Side-chain swaps in a nanobody directed at an initiator Rep domain protein

The target is an initiator Rep protein domain-containing protein from Methanosarcinaceae, possibly a single domain of it.

Target sequence: MSEYELTDIENKTLNNWIMLNIVPQKTPNKNYTSYALKILFEQAPDGFFITNKQFKEAMVRCNFSPVNKNKLNWEFRISLKSPGSKSSK

Starting nanobody: EVQLVESGGGLVQAGGSLRLFCAASGFIIKYDILAWLRQAPGKRREWVALIDPKGYKQYAKSVKDRFTISRDNAKNTVSLQMNSLKPEDTAIYFCAKEDFTSTDEEISWGQGTQVTVSS

Predicted complex (target, then binder):
Amino acid sequence: MSEYELTDIENKTLNNWIMLNIVPQKTPNKNYTSYALKILFEQAPDGFFITNKQFKEAMVRCNFSPVNKNKLNWEFRISLKSPGSKSSK
Amino acid sequence: EVQLVESGGGLVQAGGSLRLFCAASGFIIKYDILAWLRQAPGKRREWVALIDPKGYKQYAKSVKDRFTISRDNAKNTVSLQMNSLKPEDTAIYFCAKEDFTSTDEEISWGQGTQVTVSS
Repeated sequence: MSEYELTDIENKTLNNWIMLNIVPQKTPNKNYTSYALKILFEQAPDGFFITNKQFKEAMVRCNFSPVNKNKLNWEFRISLKSPGSKSSK
Repeated sequence: EVQLVESGGGLVQAGGSLRLFCAASGFIIKYDILAWLRQAPGKRREWVALIDPKGYKQYAKSVKDRFTISRDNAKNTVSLQMNSLKPEDTAIYFCAKEDFTSTDEEISWGQGTQVTVSS
């Protein structure tokens, strides 16, 4: 069981990053799963270590619903805003 | 079985340095994000540093420019070089990774190693 819980400030930082960088779109974005997006957050200037589960919970709190919640790595109907995105090879 | 074993802790004077080591078994660290966390008396466990598979490193603001995380893929170890230590760095230090062997995506970590910085 995890004993690493984000503080209120850390949750606000994560939520702000999501709201600033992610927008809804009509079709699923298969290029950026929840795990890929959390890595982008961790690489951001104010980023910090989080789990895939913590990132998925934050996406739901920010009103982004997964295409299929039964998958380990969630896909969303989203696109990335402007620069600062970094994809894994 | 995934195991992480921290070592290298001890007592050090403020301004001093210490190097922590984390030995990993049951998985290959090359493919994972590895982190150091710490827990001071009476406080919650907090994030300190991370390193990703491509070697990207990120640090908590309180330790940036004083601590360096490193990985040795050949030895399957992660280390944390801690310089300019302050009494507020006193804590049990834990090496950690996400565990994807279950659907709950829990964190695996070791028993920790104590770092005590005297003034």

The target's site spans helices and loops, combining aromatic residues (Tyr4, Tyr35, Phe48, Phe49) with polar and charged ones (Lys38, Glu42, Gln43, Asp46, Lys56). Numbering is sequential along each chain and follows no antibody scheme. Nothing here is measured: all structures and effects on binding are a model's predictions. Each mutant is made from and compared with the template, the best design so far.

1. Carrying Y56T in CDR2, the binder is predicted to bind about as before. Tyr56 lies against target Gln43 and hydrogen-bonds to its backbone. Threonine keeps the packing without the bond, which suggests that this bond contributes little. The starting design remains the template.

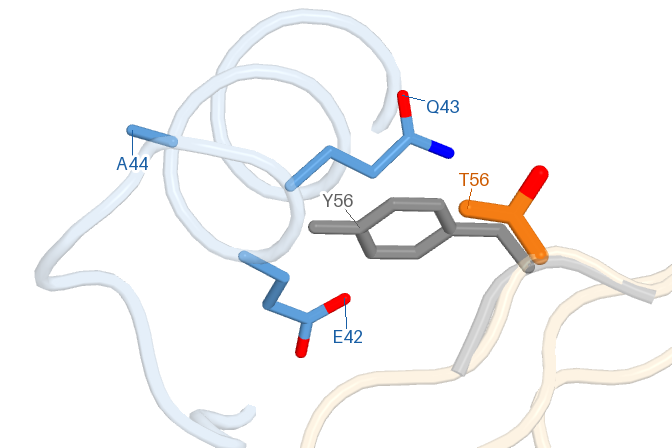
Y56T beside target Glu42, Gln43 and Ala44, with the old side chain gray, the new one orange and target residues blue. Each close-up shows one of several predicted models, with close polar atoms joined by dashes; the description keeps to bonds found in a majority of the models.

2. By the model's reckoning, the L50S mutant is a weaker binder than the template. Leu50 in CDR2 rests on target Glu42 and Phe49, whereas the small, polar serine only grazes Phe49. Lost nonpolar contact is the likely cause, although binder Arg45 also loses its salt bridge to target Glu3. Leucine stays.

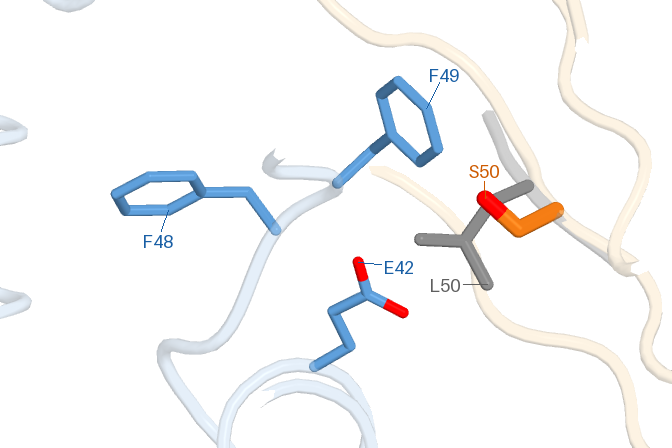
L50S with target Glu42, Phe48 and Phe49.

3. The predicted verdict on Q58N is improved binding. Gln58 in CDR2 hydrogen-bonds to the target backbone at Glu42 and Ala44. Asparagine keeps those bonds and adds another at Gly47, so the same amide on a shorter stem appears to fit this turn better. This mutant becomes the template.

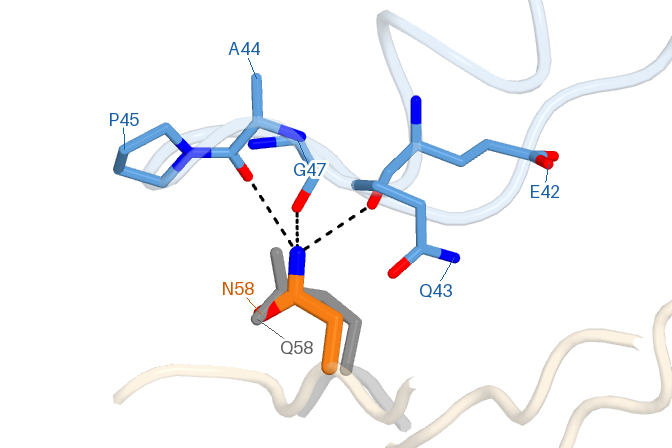
Q58N with target Glu42, Ala44 and Gly47.

4. With L50Y, Y56A and I107Q, the binder is expected to bind far less readily. In the template, Leu50 meets target Glu42, Phe48 and Phe49, Tyr56 meets target Gln43, and Ile107 meets target Tyr4 and Thr51. The mutant cannot be placed reliably, so its contacts are unknown, and no single swap can be blamed. All are discarded.

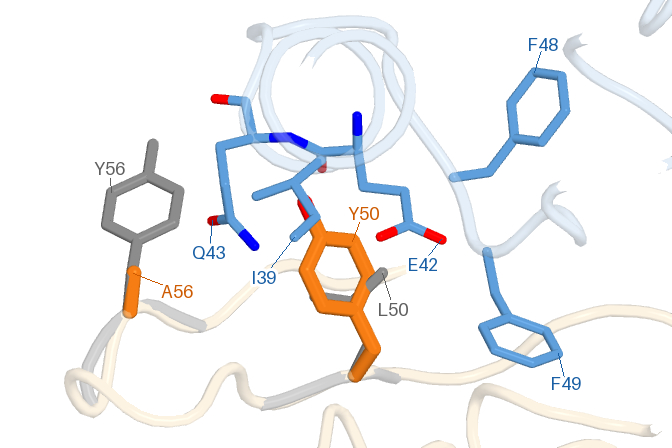
L50Y and Y56A, laid onto the template's pose, near target Glu42, Gln43 and Phe49.

5. The model rates the F100M mutant a much weaker binder than the template. Phe100 in CDR3 sits against target Tyr35 and Leu72, and with methionine no dependable binding geometry emerges. A flexible chain may substitute poorly for the ring, but the contacts do not establish a cause. The swap is dropped.

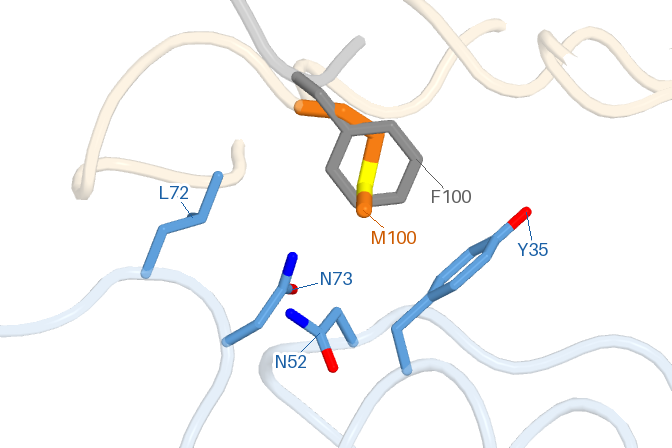
F100M with target Tyr35, Asn52 and Leu72.

6. For Y56V, E98D and F100P together, the computed verdict is much worse binding. Val56 scarcely reaches target Gln43. Asp98 keeps glutamate's salt bridge to target Lys38 but trades Thr51 and Asn52 for Tyr35 and Phe49. Pro100 still meets target Tyr35, exchanging Leu72 for a backbone hydrogen bond with Asn73. Binder Lys61 also loses its bridge to target Asp46. These effects cannot be separated, and the template stands.

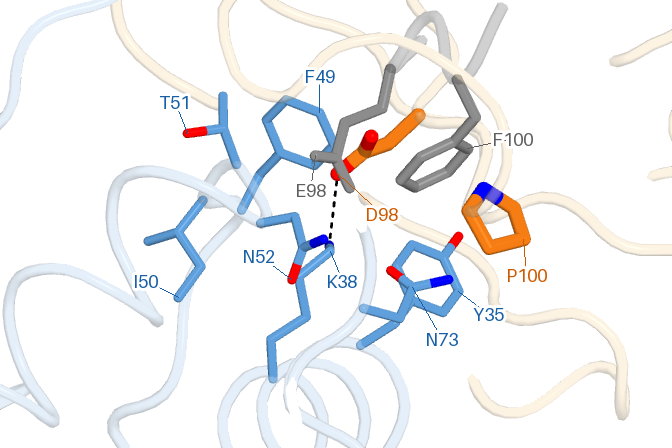
E98D and F100P with target Tyr35, Lys38, Phe49 and Asn73.

7. Given N58L, the binder is predicted to engage the target far less readily. Leucine is close to asparagine in size, but its side chain cannot hydrogen-bond to the target backbone at Glu42, Ala44 and Gly47. The model finds no convincing pose, consistent with those bonds anchoring CDR2. Asn58 is retained.

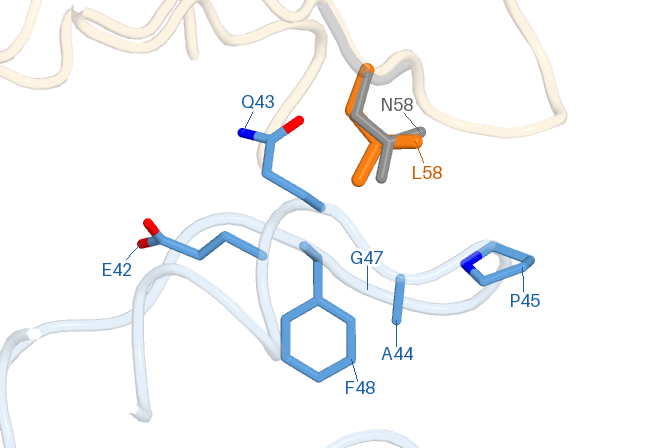
N58L, laid onto the template's pose, near target Glu42, Ala44 and Gly47.

8. As modelled, the E98Y mutant is a far weaker binder than the template. Glu98 in CDR3 pairs with target Lys38 and hydrogen-bonds to the backbone of Asn52. Tyrosine removes the charge and adds bulk, either of which might explain why the mutant has no trustworthy placement. Glutamate stays.

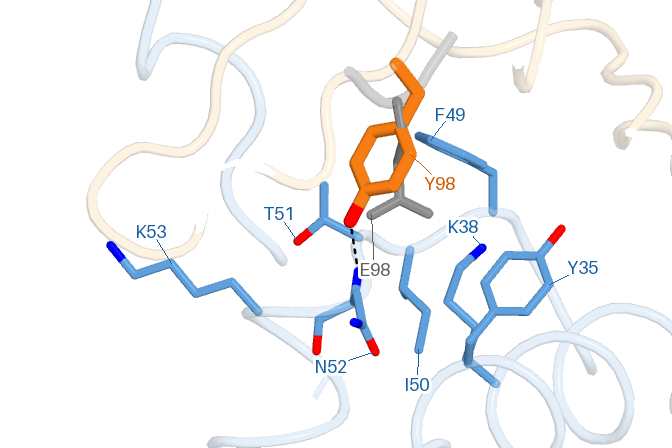
E98Y with target Lys38, Thr51 and Asn52.

9. The predicted verdict on Y56T, K57L and E105W is sharply worsened binding. No reliable complex emerges. Y56T was neutral earlier and binder Lys57 has no stable target contact, so suspicion falls on replacing Glu105, which bridges to target Lys56 and hydrogen-bonds to Asn52 and Lys53. That swap is not tested alone, however, and none is kept.

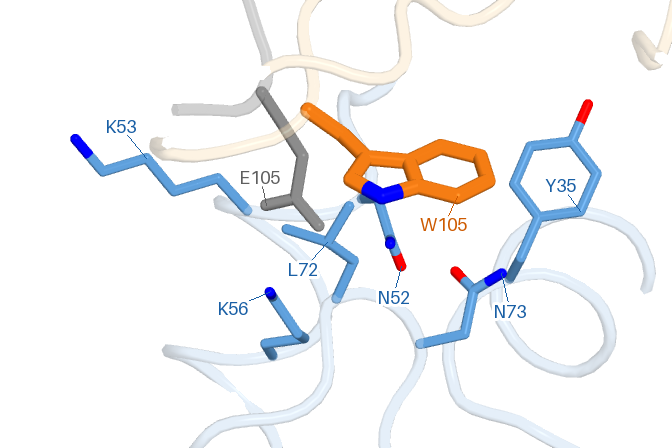
E105W with target Asn52, Lys53, Lys56 and Leu72.

10. Bearing A35L, L50Y and F100L, the binder is expected to bind much less readily. Leu35 and Tyr50 still contact target Phe49, and Tyr50 gains a hydrogen bond to target Glu42. Leu100 keeps target Tyr35 but loses Leu72. Binder Ile33 and Tyr56 part from target Ile39 and Gln43 respectively, perhaps because the added bulk props the surfaces apart. The template is unchanged.

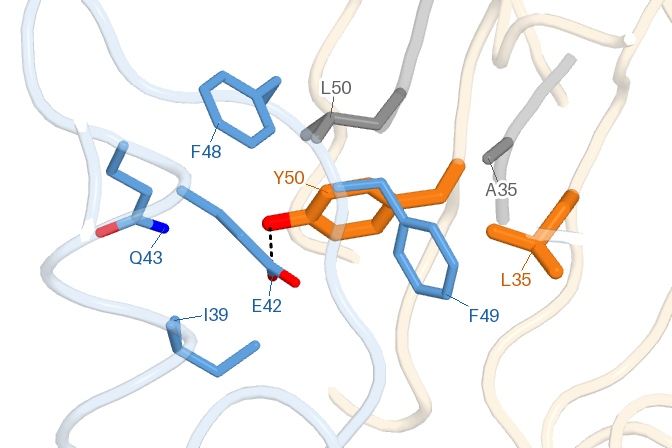
L50Y and A35L with target Ile39, Glu42, Gln43 and Phe49.

11. By the model's reckoning, the mutant with D52L, F100A and T103D is a stronger binder than the template. Leu52 settles against target Gln43, which Asp52 only brushed. Ala100 keeps target Tyr35 while giving up Leu72, and Asp103 forms a salt bridge with target Lys56 where threonine had no lasting contact. The new packing and charge pair may offset the lost ring, although no swap can be credited individually. This mutant becomes the template.

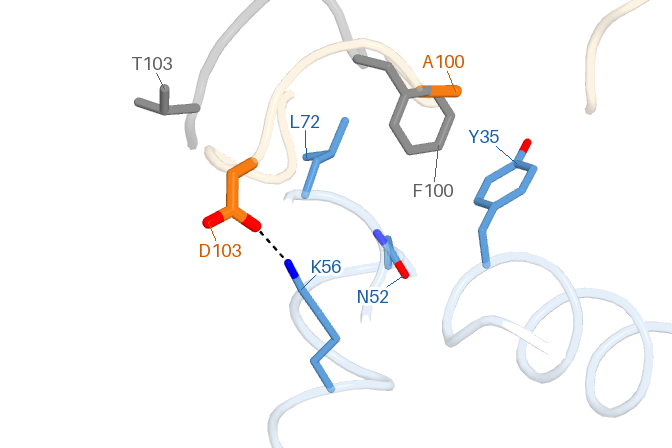
F100A and T103D with target Tyr35, Lys56 and Leu72.

12. For I29V, K30S and E106G, the computed verdict is essentially steady binding. None of these binder positions touches the target consistently before or after, which probably explains the indifference. Binder Trp47 gains contact with target Gly47 without evident benefit, and the swaps are not carried forward.

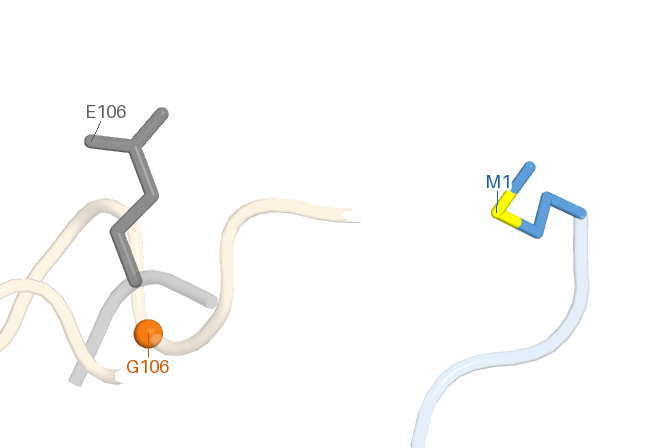
E106G with target Met1.

13. With L50I, E98T and E105L, the binder is predicted to bind much as before. Ile50 keeps target Glu42 and Phe49 but loses Phe48. Thr98 replaces the salt bridge to target Lys38 with a hydrogen bond and still rests on Phe49 and Thr51. Glu105 has no steady partner in this template, whereas Leu105 reaches target Tyr4, Phe49 and Thr51. That gain may balance the loss of some of binder Asn58's hydrogen bonds and of binder Lys61's salt bridge. The template stands.

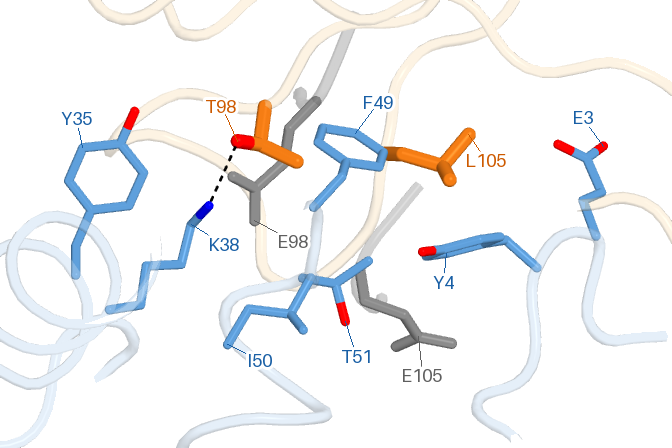
E98T and E105L with target Tyr4, Lys38, Phe49 and Thr51.

14. The model judges the E98D mutant a far weaker binder than the template. Aspartate still pairs with target Lys38 and touches Phe49, but loses Thr51 and the hydrogen bond to the Asn52 backbone. Binder Lys61 also parts from target Asp46. Charge alone therefore seems insufficient at this position, and Glu98 stays.

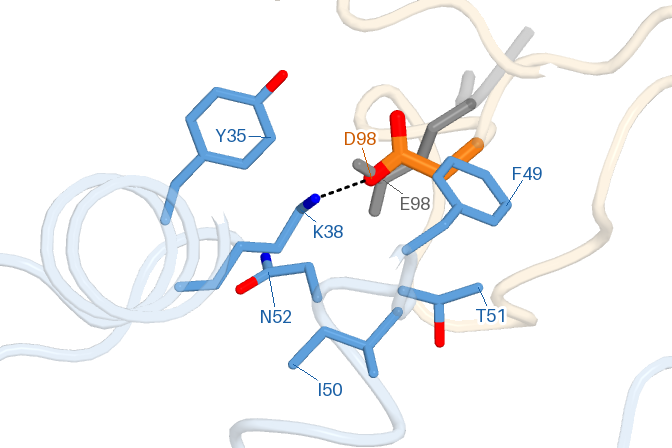
E98D with target Lys38, Phe49, Thr51 and Asn52.

15. The predicted verdict on E98R, T101N and E105D is greatly worsened binding. Arg98 gains a salt bridge to target Glu42 but places a positive charge beside Lys38, glutamate's former partner. Asn101 loses a faint contact with target Leu72, Asp105 skims target Thr51, and the bridge to target Lys56 passes from binder Asp103 to Asp104. Repulsion is a plausible cause, though not isolated here. The swaps are discarded.

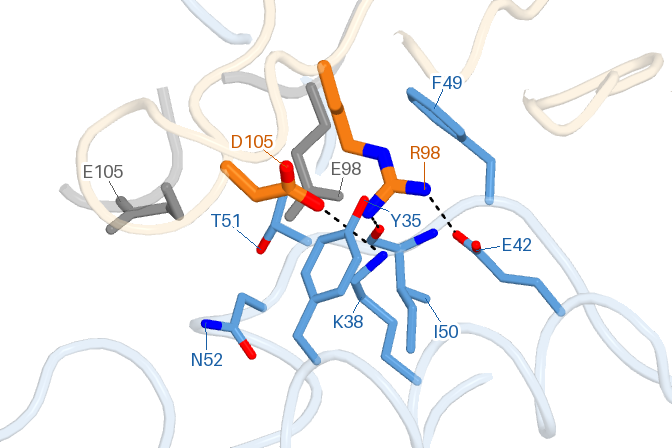
E98R and E105D with target Lys38, Glu42 and Thr51.

16. Carrying A35W, L50R and N58L, the binder is expected to bind far less readily. It has no credible pose. N58L, which removes hydrogen bonds to the target backbone, was already very damaging alone. Bulk and charge where Ala35 and Leu50 meet target Phe49 may add to the harm. The template is kept.

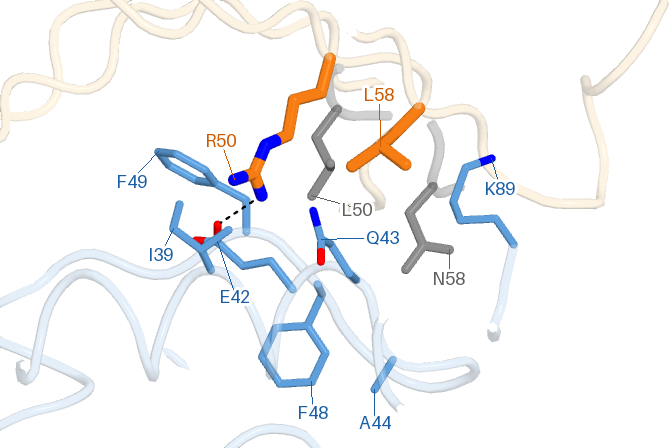
L50R and N58L with target Glu42, Ala44, Phe48 and Phe49.

The best design overall is mutant 11, which carries D52L, Q58N, F100A and T103D. It is predicted to bind far better than the starting nanobody, with moderate confidence in the modelled interface.

Final nanobody: EVQLVESGGGLVQAGGSLRLFCAASGFIIKYDILAWLRQAPGKRREWVALILPKGYKNYAKSVKDRFTISRDNAKNTVSLQMNSLKPEDTAIYFCAKEDATSDDEEISWGQGTQVTVSS

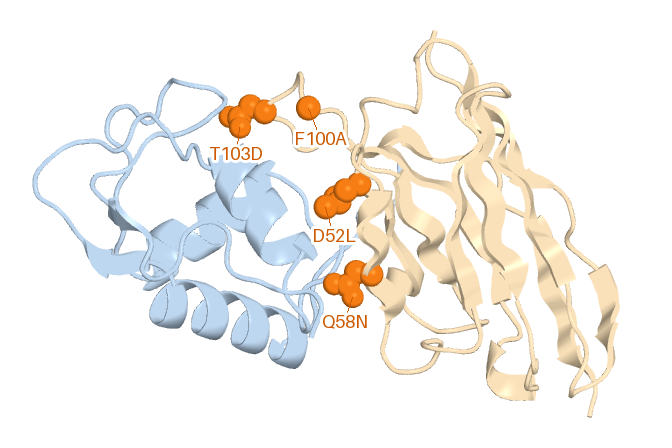
The whole final complex, with the target pale blue, the binder pale orange and side chains that differ from the start as orange spheres.

The predictions favor a nonpolar surface over target Tyr4, Phe48 and Phe49, supplied by binder Ile33, Ala35, Leu37, Trp47, Leu50, Ile107 and Trp109, although several of these are never varied. Position 50 suits a branched aliphatic residue. Serine there is unfavorable, and tyrosine or arginine at 50, like added bulk at 35, appears only in combinations that fare poorly.

Around this surface, the predictions favor closely fitted polar groups. Binder position 58 prefers asparagine, whose short amide bonds to the target backbone between Glu42 and Gly47, and leucine there is to be avoided. Position 98 suits glutamate, which reaches target Lys38, Thr51 and Asn52 together. Threonine is tolerated alongside other swaps, but aspartate, tyrosine and probably arginine are disfavored. Finally, binder Leu52 against target Gln43, Ala100 against target Tyr35 and Asp103 opposite target Lys56 are favored as a set, whereas methionine at 100 is best avoided.